# Covering a Greasy Sheet Edged with Charge: A Nanobody Against a DUF306 Domain Protein

The target is a DUF306 domain-containing protein from a Gammaproteobacteria bacterium. The face in question poses a mixed chemical problem: strands rich in leucine and aromatic side chains form a greasy surface, while lysines and polar groups sit among and around them. A binder must cover the grease without stranding the charges. The binder here is a nanobody, a single antibody domain that reaches its target mainly through three loops, CDR1 to CDR3. Every structure and every verdict on binding below was computed; nothing was tested in the laboratory.

Target sequence: MIRYFCFSLLLFFCLNINASSLSNKSIICSTNKFTVKGGFVFTSDNTLDRYNILLNLDTGKQYIKKSSHCYTLINNEYAITEKSIDKGCGKPNSYIDSNSLEYMMLFDEYMLSANCSLFDGDLIEAINNSLIK

Starting nanobody: QVQLVESGGGLVQAGGSLRLSCAASGATSILAVMTWFRQAPGKEREFVAAVWLRKNKTTYLPSVKGRFTISRDNAKNTVYLQMSSLKPEDTAVYYCGGIPYYGTTESLPVDYWGQGTQVTVSS

The two are predicted to dock like this:
């Protein structure tokens, strides 16, 4: 649930006190009905952990990569930084619509999309169970 | 969004040959690498082959190298797996996978999968 708290326009400051509707929650994301792409754990009002399923093309092995990123709620989207927290976060390159949970990532001339849904449970275990075995 | 559809599976005797096809549709220009995986009953799905769509590069599972050839027809948005000298241990469901362009090629997510095609090799 997102809350905007406007004390007064006559005081010339509107506090956007955004209790992220996803703070302390997890979402699992898929690109089509057969493909779990990964997921997100929203660790605070402005940080999350991203879990991606990756393929090493030299070995043929899949694995889960965790990275921690900053995010901000802007215009009903969770804007997620390209760089991880330990690299200074920087500019966003991916977005999750706060209503539909559609994920979009921008890179070069391309856009990737996925659909996410709230997940109640151990996200890492769920992603591991979806790996191609 | 991208959809992948495999075809060409079936029953074949050991020593025989089979060609699988994977047709890509939708936003296919995002795809950088196409892959084949296979999954035998009770086993983990394993990588078989990959082909880069914008350069001359392929990789193979060592056990199929020399017997299987991955190839592409970019005009048809289709990737093939030519399998020869087939063995009963090649029996599996074969899956086509698609990897979008991310600007790097090291370890990348397979974001799209087909539903698979059954290959059965009888002795």
């Amino acid at each position: 649930m997102i809350r905007y708290f406007c004390f007064s326009l006559l005081l010339f400051f509107c506090l956007n006190i955004n209790a992220s509707s996803l703070s302390n929650k997890s979402i699992i994301c898929s690109t089509n009905k057969f493909t779990v792409k990964g997921g997100f754990v929203f660790t605070s009002d402005n940080t999350l952990d991203r879990y991606n399923i990756l393929l090493n093309l030299d070995t043929g092995k899949q694995y889960i990569k965790k990275s921690s990123h900053c995010y901000t709620l802007i215009n009903n989207e969770y804007a997620i930084t390209e760089k991880s927290i330990d690299k200074g976060c920087g500019k966003p390159n991916s977005y999750i619509d706060s209503n539909s949970l559609e994920y979009m990532m921008l890179f070069d001339e391309y856009m990737l999309s996925a659909n996410c849904s709230l997940f109640d449970g151990d996200l890492i275990e769920a992603i591991n169970n979806s790996l191609i075995k | 969004q991208v959809q992948l559809v495999e075809s060409g599976g079936g029953l074949v005797q050991a020593g025989g040959s089979l060609r699988l096809s994977c047709a890509a549709s939708g936003a296919t220009s995002i795809l950088a690498v196409m892959t084949w995986f296979r999954q035998a009953p009770g086993k983990e799905r394993e990588f078989v082959a990959a082909v880069w769509l914008r350069k001359n590069k392929t990789t193979y599972l060592p056990s199929v190298k020399g017997r299987f050839t991955i190839s592409r027809d970019n005009a048809k948005n289709t990737v093939y797996l030519q399998m020869s000298s087939l063995k009963p241990e090649d029996t599996a469901v074969y899956y086509c996978g698609g990897i979008p362009y991310y600007g790097t090629t090291e370890s990348l997510p397979v974001d799209y999968w087909g539903q698979g095609t059954q290959v059965t090799v009888s002795s």

Residues are numbered sequentially along each chain. In the starting model, the binder's Trp52 (CDR2) and Ile99 (CDR3) lay against the target's Leu57, while Phe37, from the framework, covered Leu55. CDR3 ran over Phe107 and Leu112 and reached Lys37. This starting nanobody was the first incumbent, the design each newcomer had to beat.

## The end of CDR3, beside Lys37

The first design carried the mutation D111S, near the end of CDR3. In the incumbent, Asp111 formed a salt bridge with the target's Lys37, made a backbone hydrogen bond to Thr31 and touched Leu112. Computed binding went down, and the starting nanobody remained the incumbent. The model did not settle on a reliable placement, so the new contacts cannot be read. A likely reason is that serine, small and uncharged, could not replace the salt bridge.

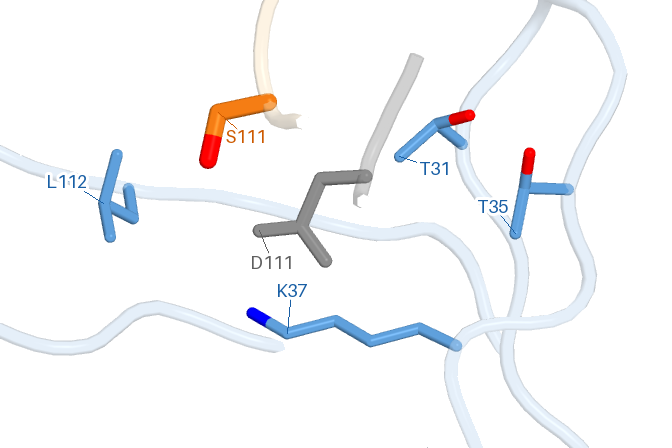
Mutation D111S near the target's Thr31, Thr35, Lys37 and Leu112, with the old side chain gray, the new one orange and the target's residues blue. Throughout, dashed lines are the polar contacts of just the one model drawn; the discussion ignores those that don't recur across predictions.

Next door, the second design made the mutation V110P. Val110 had rested against the target's Leu55. This time computed binding went up, and the design became the new incumbent. The binder shifted on the target: Pro110 now made a backbone hydrogen bond to Lys37, and Phe47 and Thr59 both reached Leu57. The gain may reflect this resettled arrangement more than the proline side chain itself.

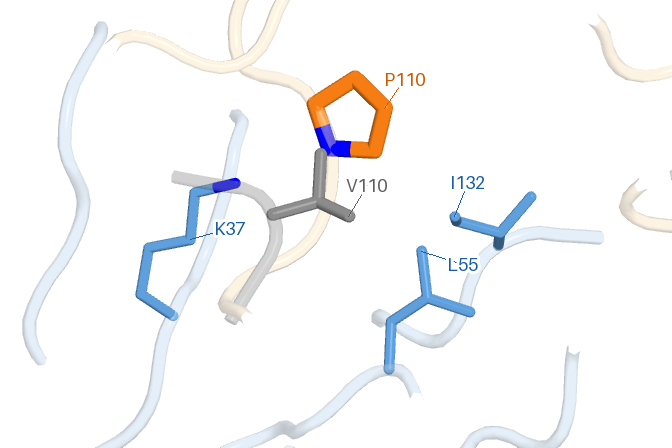
Mutation V110P with the target's Lys37, Leu55 and Ile132.

The following design changed the same position again, with P110Q, replacing the proline whose backbone bonded to Lys37. The result was a large predicted loss, and the incumbent stood. Gln110 touched Leu112 and its side chain hydrogen-bonded to the backbone of Ser113, but the binder shifted again, and Glu44 lost Lys133 while Phe47 lost Leu57. The new polar contact probably did not repay what the shift cost.

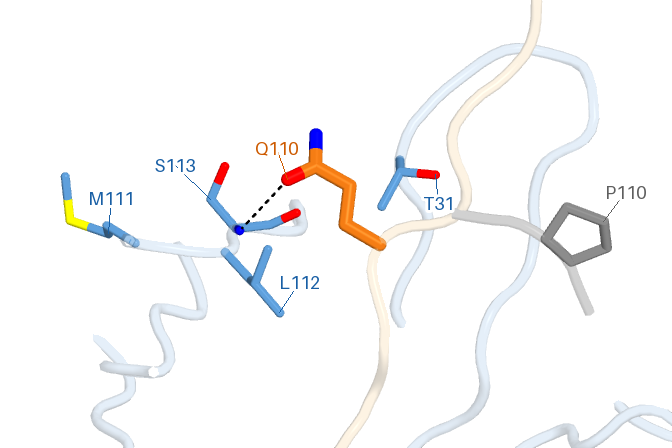
Mutation P110Q, with the old binder laid onto the new pose, near the target's Thr31, Met111, Leu112 and Ser113.

## From the Leu57 loop back to Lys37

Attention moved to CDR2 with W52M. Trp52 lay against the target's Leu57, a greasy residue in a loop. The modelled interaction got weaker, and the incumbent was kept. Met52 still touched Leu57, but Phe47 no longer did. Methionine is greasy too, so the likely difference is the loss of the broad aromatic surface.

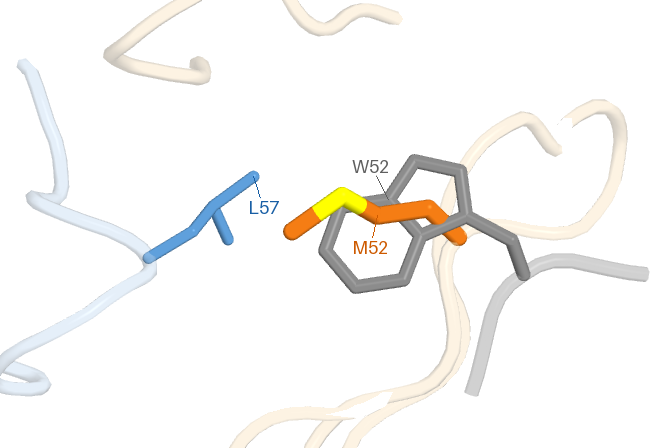
Mutation W52M beside the target's Leu57.

The next design returned to position 111 with D111F. In the incumbent, Asp111 held a salt bridge with Lys37 and a hydrogen bond to Thr31. Computed binding stayed about level, so the incumbent was not replaced. Phe111 spread over Thr31, Lys37, Met105 and Leu112, while Phe47 again lost Leu57. The large aromatic ring may have made up in surface for the charge it gave up, something serine was too small to do.

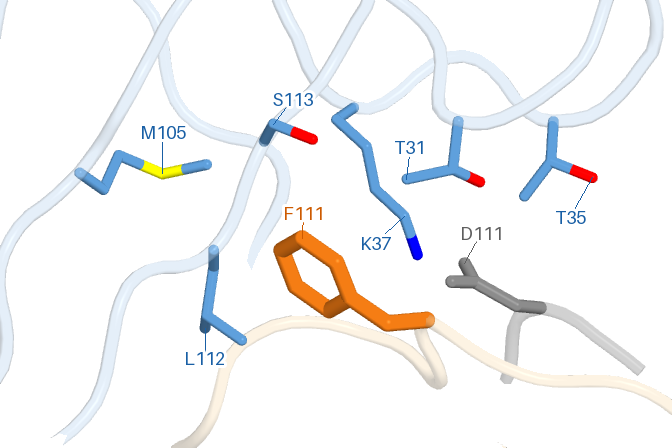
Mutation D111F among the target's Thr31, Thr35, Lys37, Met105, Leu112 and Ser113.

Two mutations then came together, W52Y/S107A. Trp52 touched Leu57; so did Ser107, in CDR3, which also shared a backbone-to-backbone hydrogen bond with Leu55. The prediction barely moved, and the incumbent stayed. Tyr52 and Ala107 kept all of these contacts. The pair plausibly preserved what mattered, an aromatic at 52 and a small residue at 107, though neither change was tested alone.

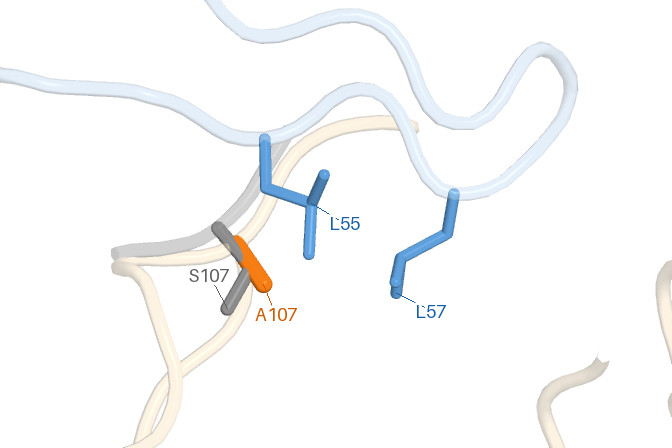
The S107A half of the W52Y/S107A pair, near the target's Leu55 and Leu57.

## CDR3 across the greasy strands

The next design carried Y101K. Tyr101 made only light contact with the target's Tyr110 and Leu112. Affinity was predicted to fall, and the incumbent held. Lys101 did lie against Tyr110, and Glu106 gained a salt bridge with Lys65, but Leu108 lost Leu112. A positive charge is probably a poor match for this largely greasy patch.

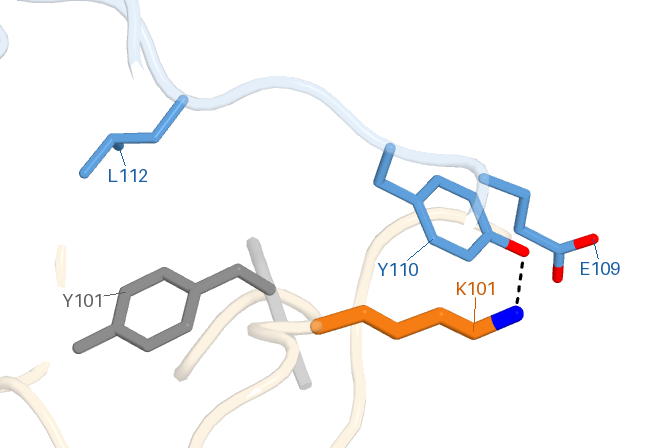
Mutation Y101K near the target's Glu109, Tyr110 and Leu112.

Position 107 came up again, alone, as S107M. Ser107 still had its backbone bond with Leu55 and its contact with Leu57. The change was expected to reduce affinity, and the incumbent went forward unchanged. Met107 kept both interactions, so its own contacts do not explain the loss. Nearby, Leu108 lost Leu112 and Pro109 lost Ile132, which hints that the longer side chain was too bulky here.

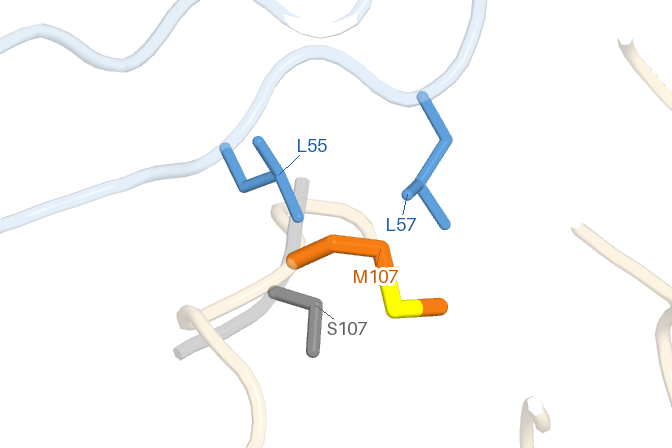
Mutation S107M near the target's Leu55 and Leu57.

A second pair, I99T/L108Q, altered two greasy CDR3 residues: Ile99, lightly touching Leu57, and Leu108, resting on Leu112. This brought a predicted loss, and the incumbent survived. Thr99 had no steady contact with the target, and Gln108 moved to Lys37. Swapping greasy side chains for polar ones probably suited these leucines badly, but the two effects cannot be separated.

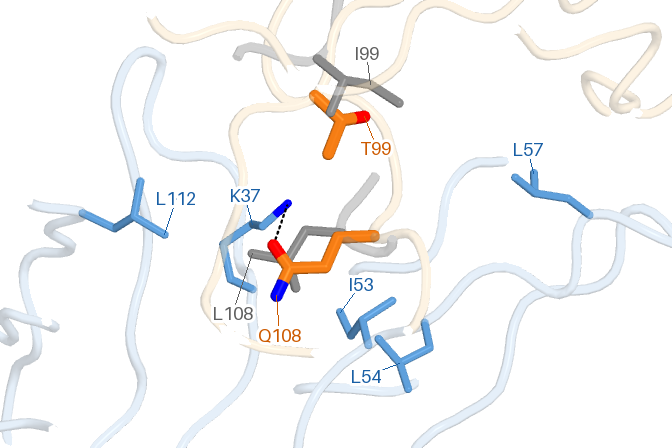
Mutations I99T/L108Q near the target's Lys37, Ile53, Leu54, Leu57 and Leu112.

## CDR2 and the start of CDR3

The next design joined K57R in CDR2 with Y101P in CDR3. Lys57 had no steady contact with the target, and Tyr101 only grazed Tyr110 and Leu112. Computed binding rose, and this design became the incumbent. Arg57 formed a salt bridge with the target's Asp58, and Pro101 lay against Phe107 and Tyr110. Tyr102 also gained a hydrogen bond to Asn52, although Glu106 lost Tyr63. Opposite charges at 57 and a compact, greasy residue at 101 are both plausible causes; this design cannot divide the credit.

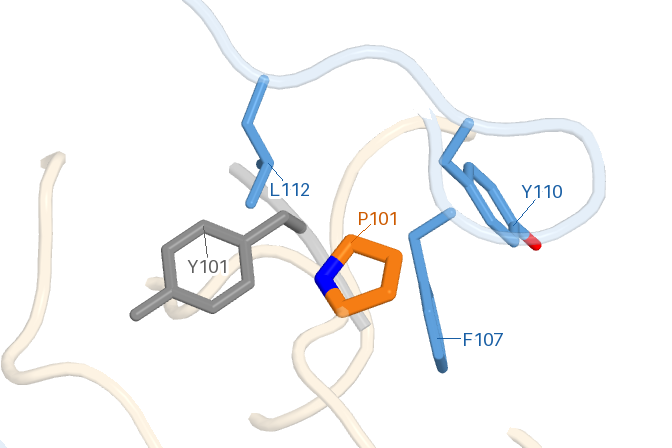
The Y101P half of the K57R/Y101P pair, with the target's Phe107, Tyr110 and Leu112.

Position 101 was then changed by itself, with P101L, starting from the proline that touched Phe107 and Tyr110. The modelled interaction weakened, leaving the incumbent in place. Leu101 kept Tyr110 but lost Phe107, and Tyr102 lost its hydrogen bond to Asn52. Leucine is just as greasy, so greasiness alone seems not to be enough; the shape of the side chain probably matters.

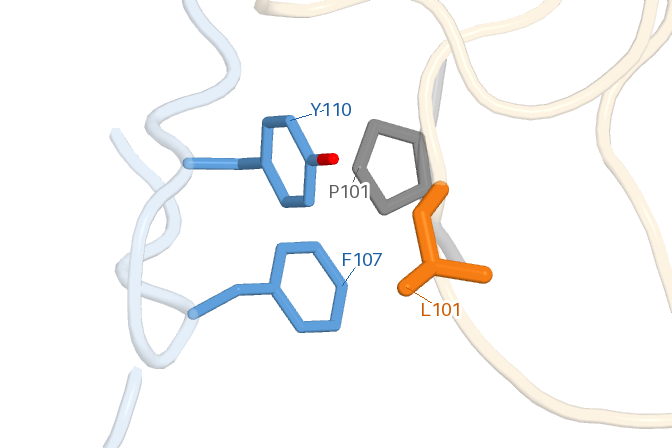
Mutation P101L near the target's Phe107 and Tyr110.

## CDR1 and the middle of CDR3

In CDR1, the next design made the mutation S29A. Ser29 had at most a faint contact with Tyr110. There was no real change in predicted binding, and the incumbent carried on. Ala29 made no steady contact, which fits a position with little to lose.

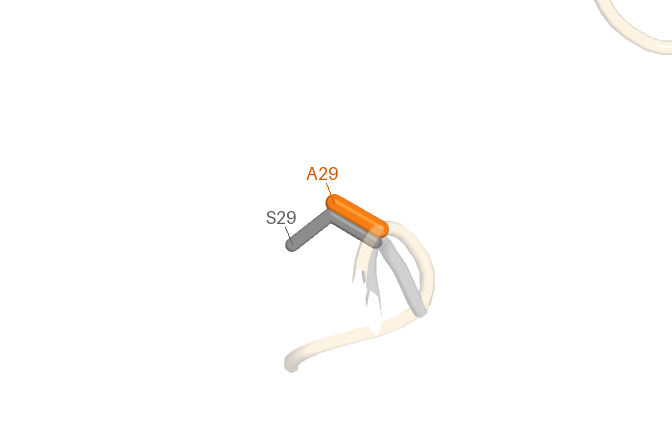
Mutation S29A in CDR1, where no target residue is close enough to be drawn.

Back in CDR3, Y102W replaced a tyrosine that hydrogen-bonded to Asn52 and touched Leu54 and Leu112. Computed binding dropped, and the incumbent stayed. Trp102 touched Leu54 and Met105 but had no bond to Asn52, while Ile99 lost Leu57. Aromatic character was kept, so tryptophan's greater bulk may be the problem.

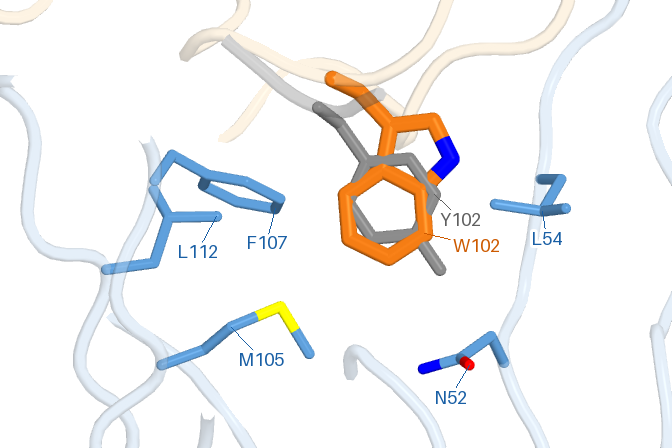
Mutation Y102W among the target's Asn52, Leu54, Met105, Phe107 and Leu112.

The pair P101F/Y102L changed both neighbours, Pro101 on Phe107 and Tyr110, and Tyr102 on Asn52, Leu54 and Leu112. The prediction was again a loss, with the incumbent retained. Phe101 touched only Phe107 and Leu102 only Tyr110, and Glu106 gave up its salt bridge with Lys65. The narrower contacts may account for the drop, but the share of each mutation is unknown.

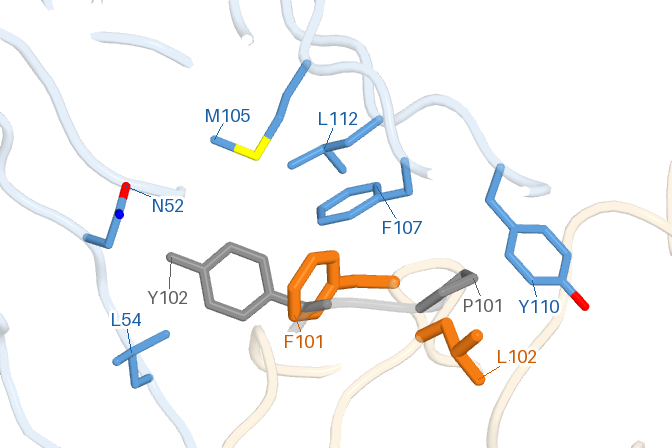
Mutations P101F/Y102L near the target's Asn52, Leu54, Met105, Phe107, Tyr110 and Leu112.

Another pair, Y102S/E106L, removed the same tyrosine together with Glu106, which touched Leu54 and Lys65 and formed a salt bridge with the latter. Predicted affinity fell steeply, and the incumbent remained. The binder shifted, Ser102 and Leu106 made only slight contacts, and Pro109 lost Ile53 and Leu54. Losing an aromatic ring and a charge matched to Lys65 plausibly hurt, in unknown proportion.

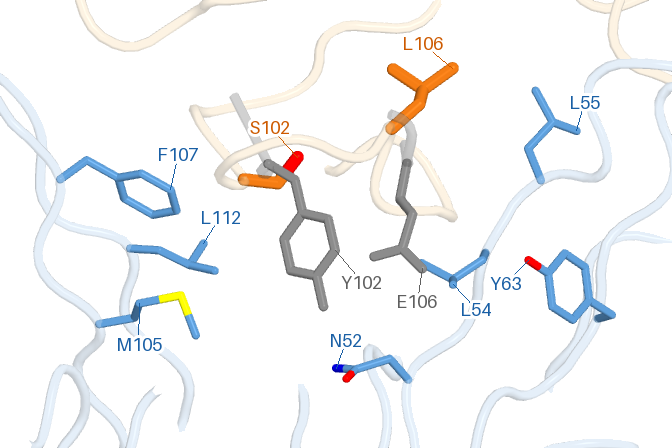
Mutations Y102S/E106L near the target's Asn52, Leu54, Leu55, Tyr63, Met105, Phe107 and Leu112.

The next design carried G103P. Gly103, with no side chain beyond a hydrogen, made slight contact with Phe107. The mutation was expected to enhance affinity, and the design became the incumbent. Pro103 lay against both Met105 and Phe107, probably because it offered greasy surface that glycine lacks.

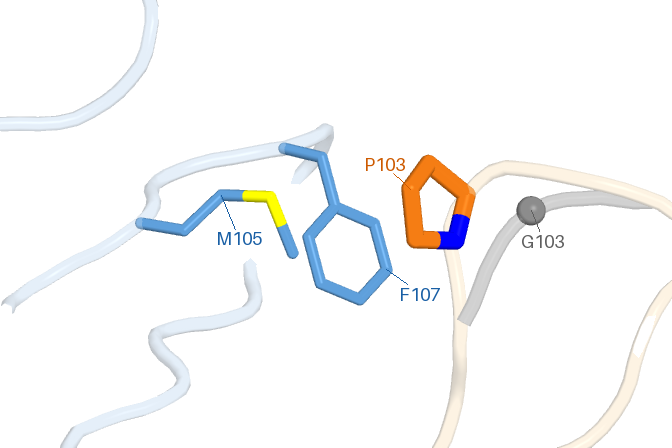
Mutation G103P with the target's Met105 and Phe107.

## The complete interface

That last design was the overall best, with a large predicted gain over the starting nanobody. It carried K57R, Y101P, G103P and V110P.

Final nanobody: QVQLVESGGGLVQAGGSLRLSCAASGATSILAVMTWFRQAPGKEREFVAAVWLRKNRTTYLPSVKGRFTISRDNAKNTVYLQMSSLKPEDTAVYYCGGIPPYPTTESLPPDYWGQGTQVTVSS

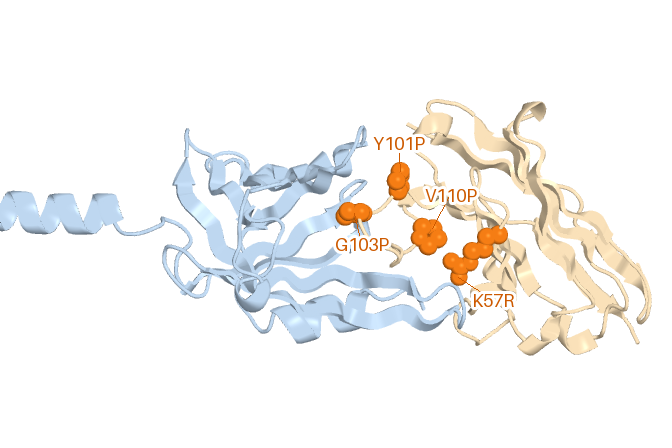
The whole final complex, with the target pale blue, the binder pale orange and the side chains that differ from the start shown as orange spheres.

## What this target wants from a binder

The predictions favor a CDR3 that covers the greasy strands with compact, nonpolar residues. Proline did best at 101, where lysine and leucine both lost ground, and at 103, where it beat glycine. Proline was also preferred at 110, over valine and far over glutamine. Tyrosine looks best at 102: tryptophan was worse, and leucine and serine failed only in pairs. Its bond to Asn52 is absent from the final model, so that bond may not be essential.

Around Leu57, the predictions favor a broad aromatic at 52 and a small residue at 107, although tyrosine and alanine there were tried only together. Greasy residues at 99 and 108 also seem wise, again on the evidence of one pair.

Charge belongs where it has a partner. Arg57 faces Asp58, and Glu106 faces Lys65, though neither was isolated. Asp111 pairs with Lys37, yet phenylalanine did equally well there, so the position seems to need either charge or broad surface, and serine offered neither. What to avoid, on these predictions, is a lysine at 101, a long side chain at 107 and glutamine at 110. Position 29 appears free to vary.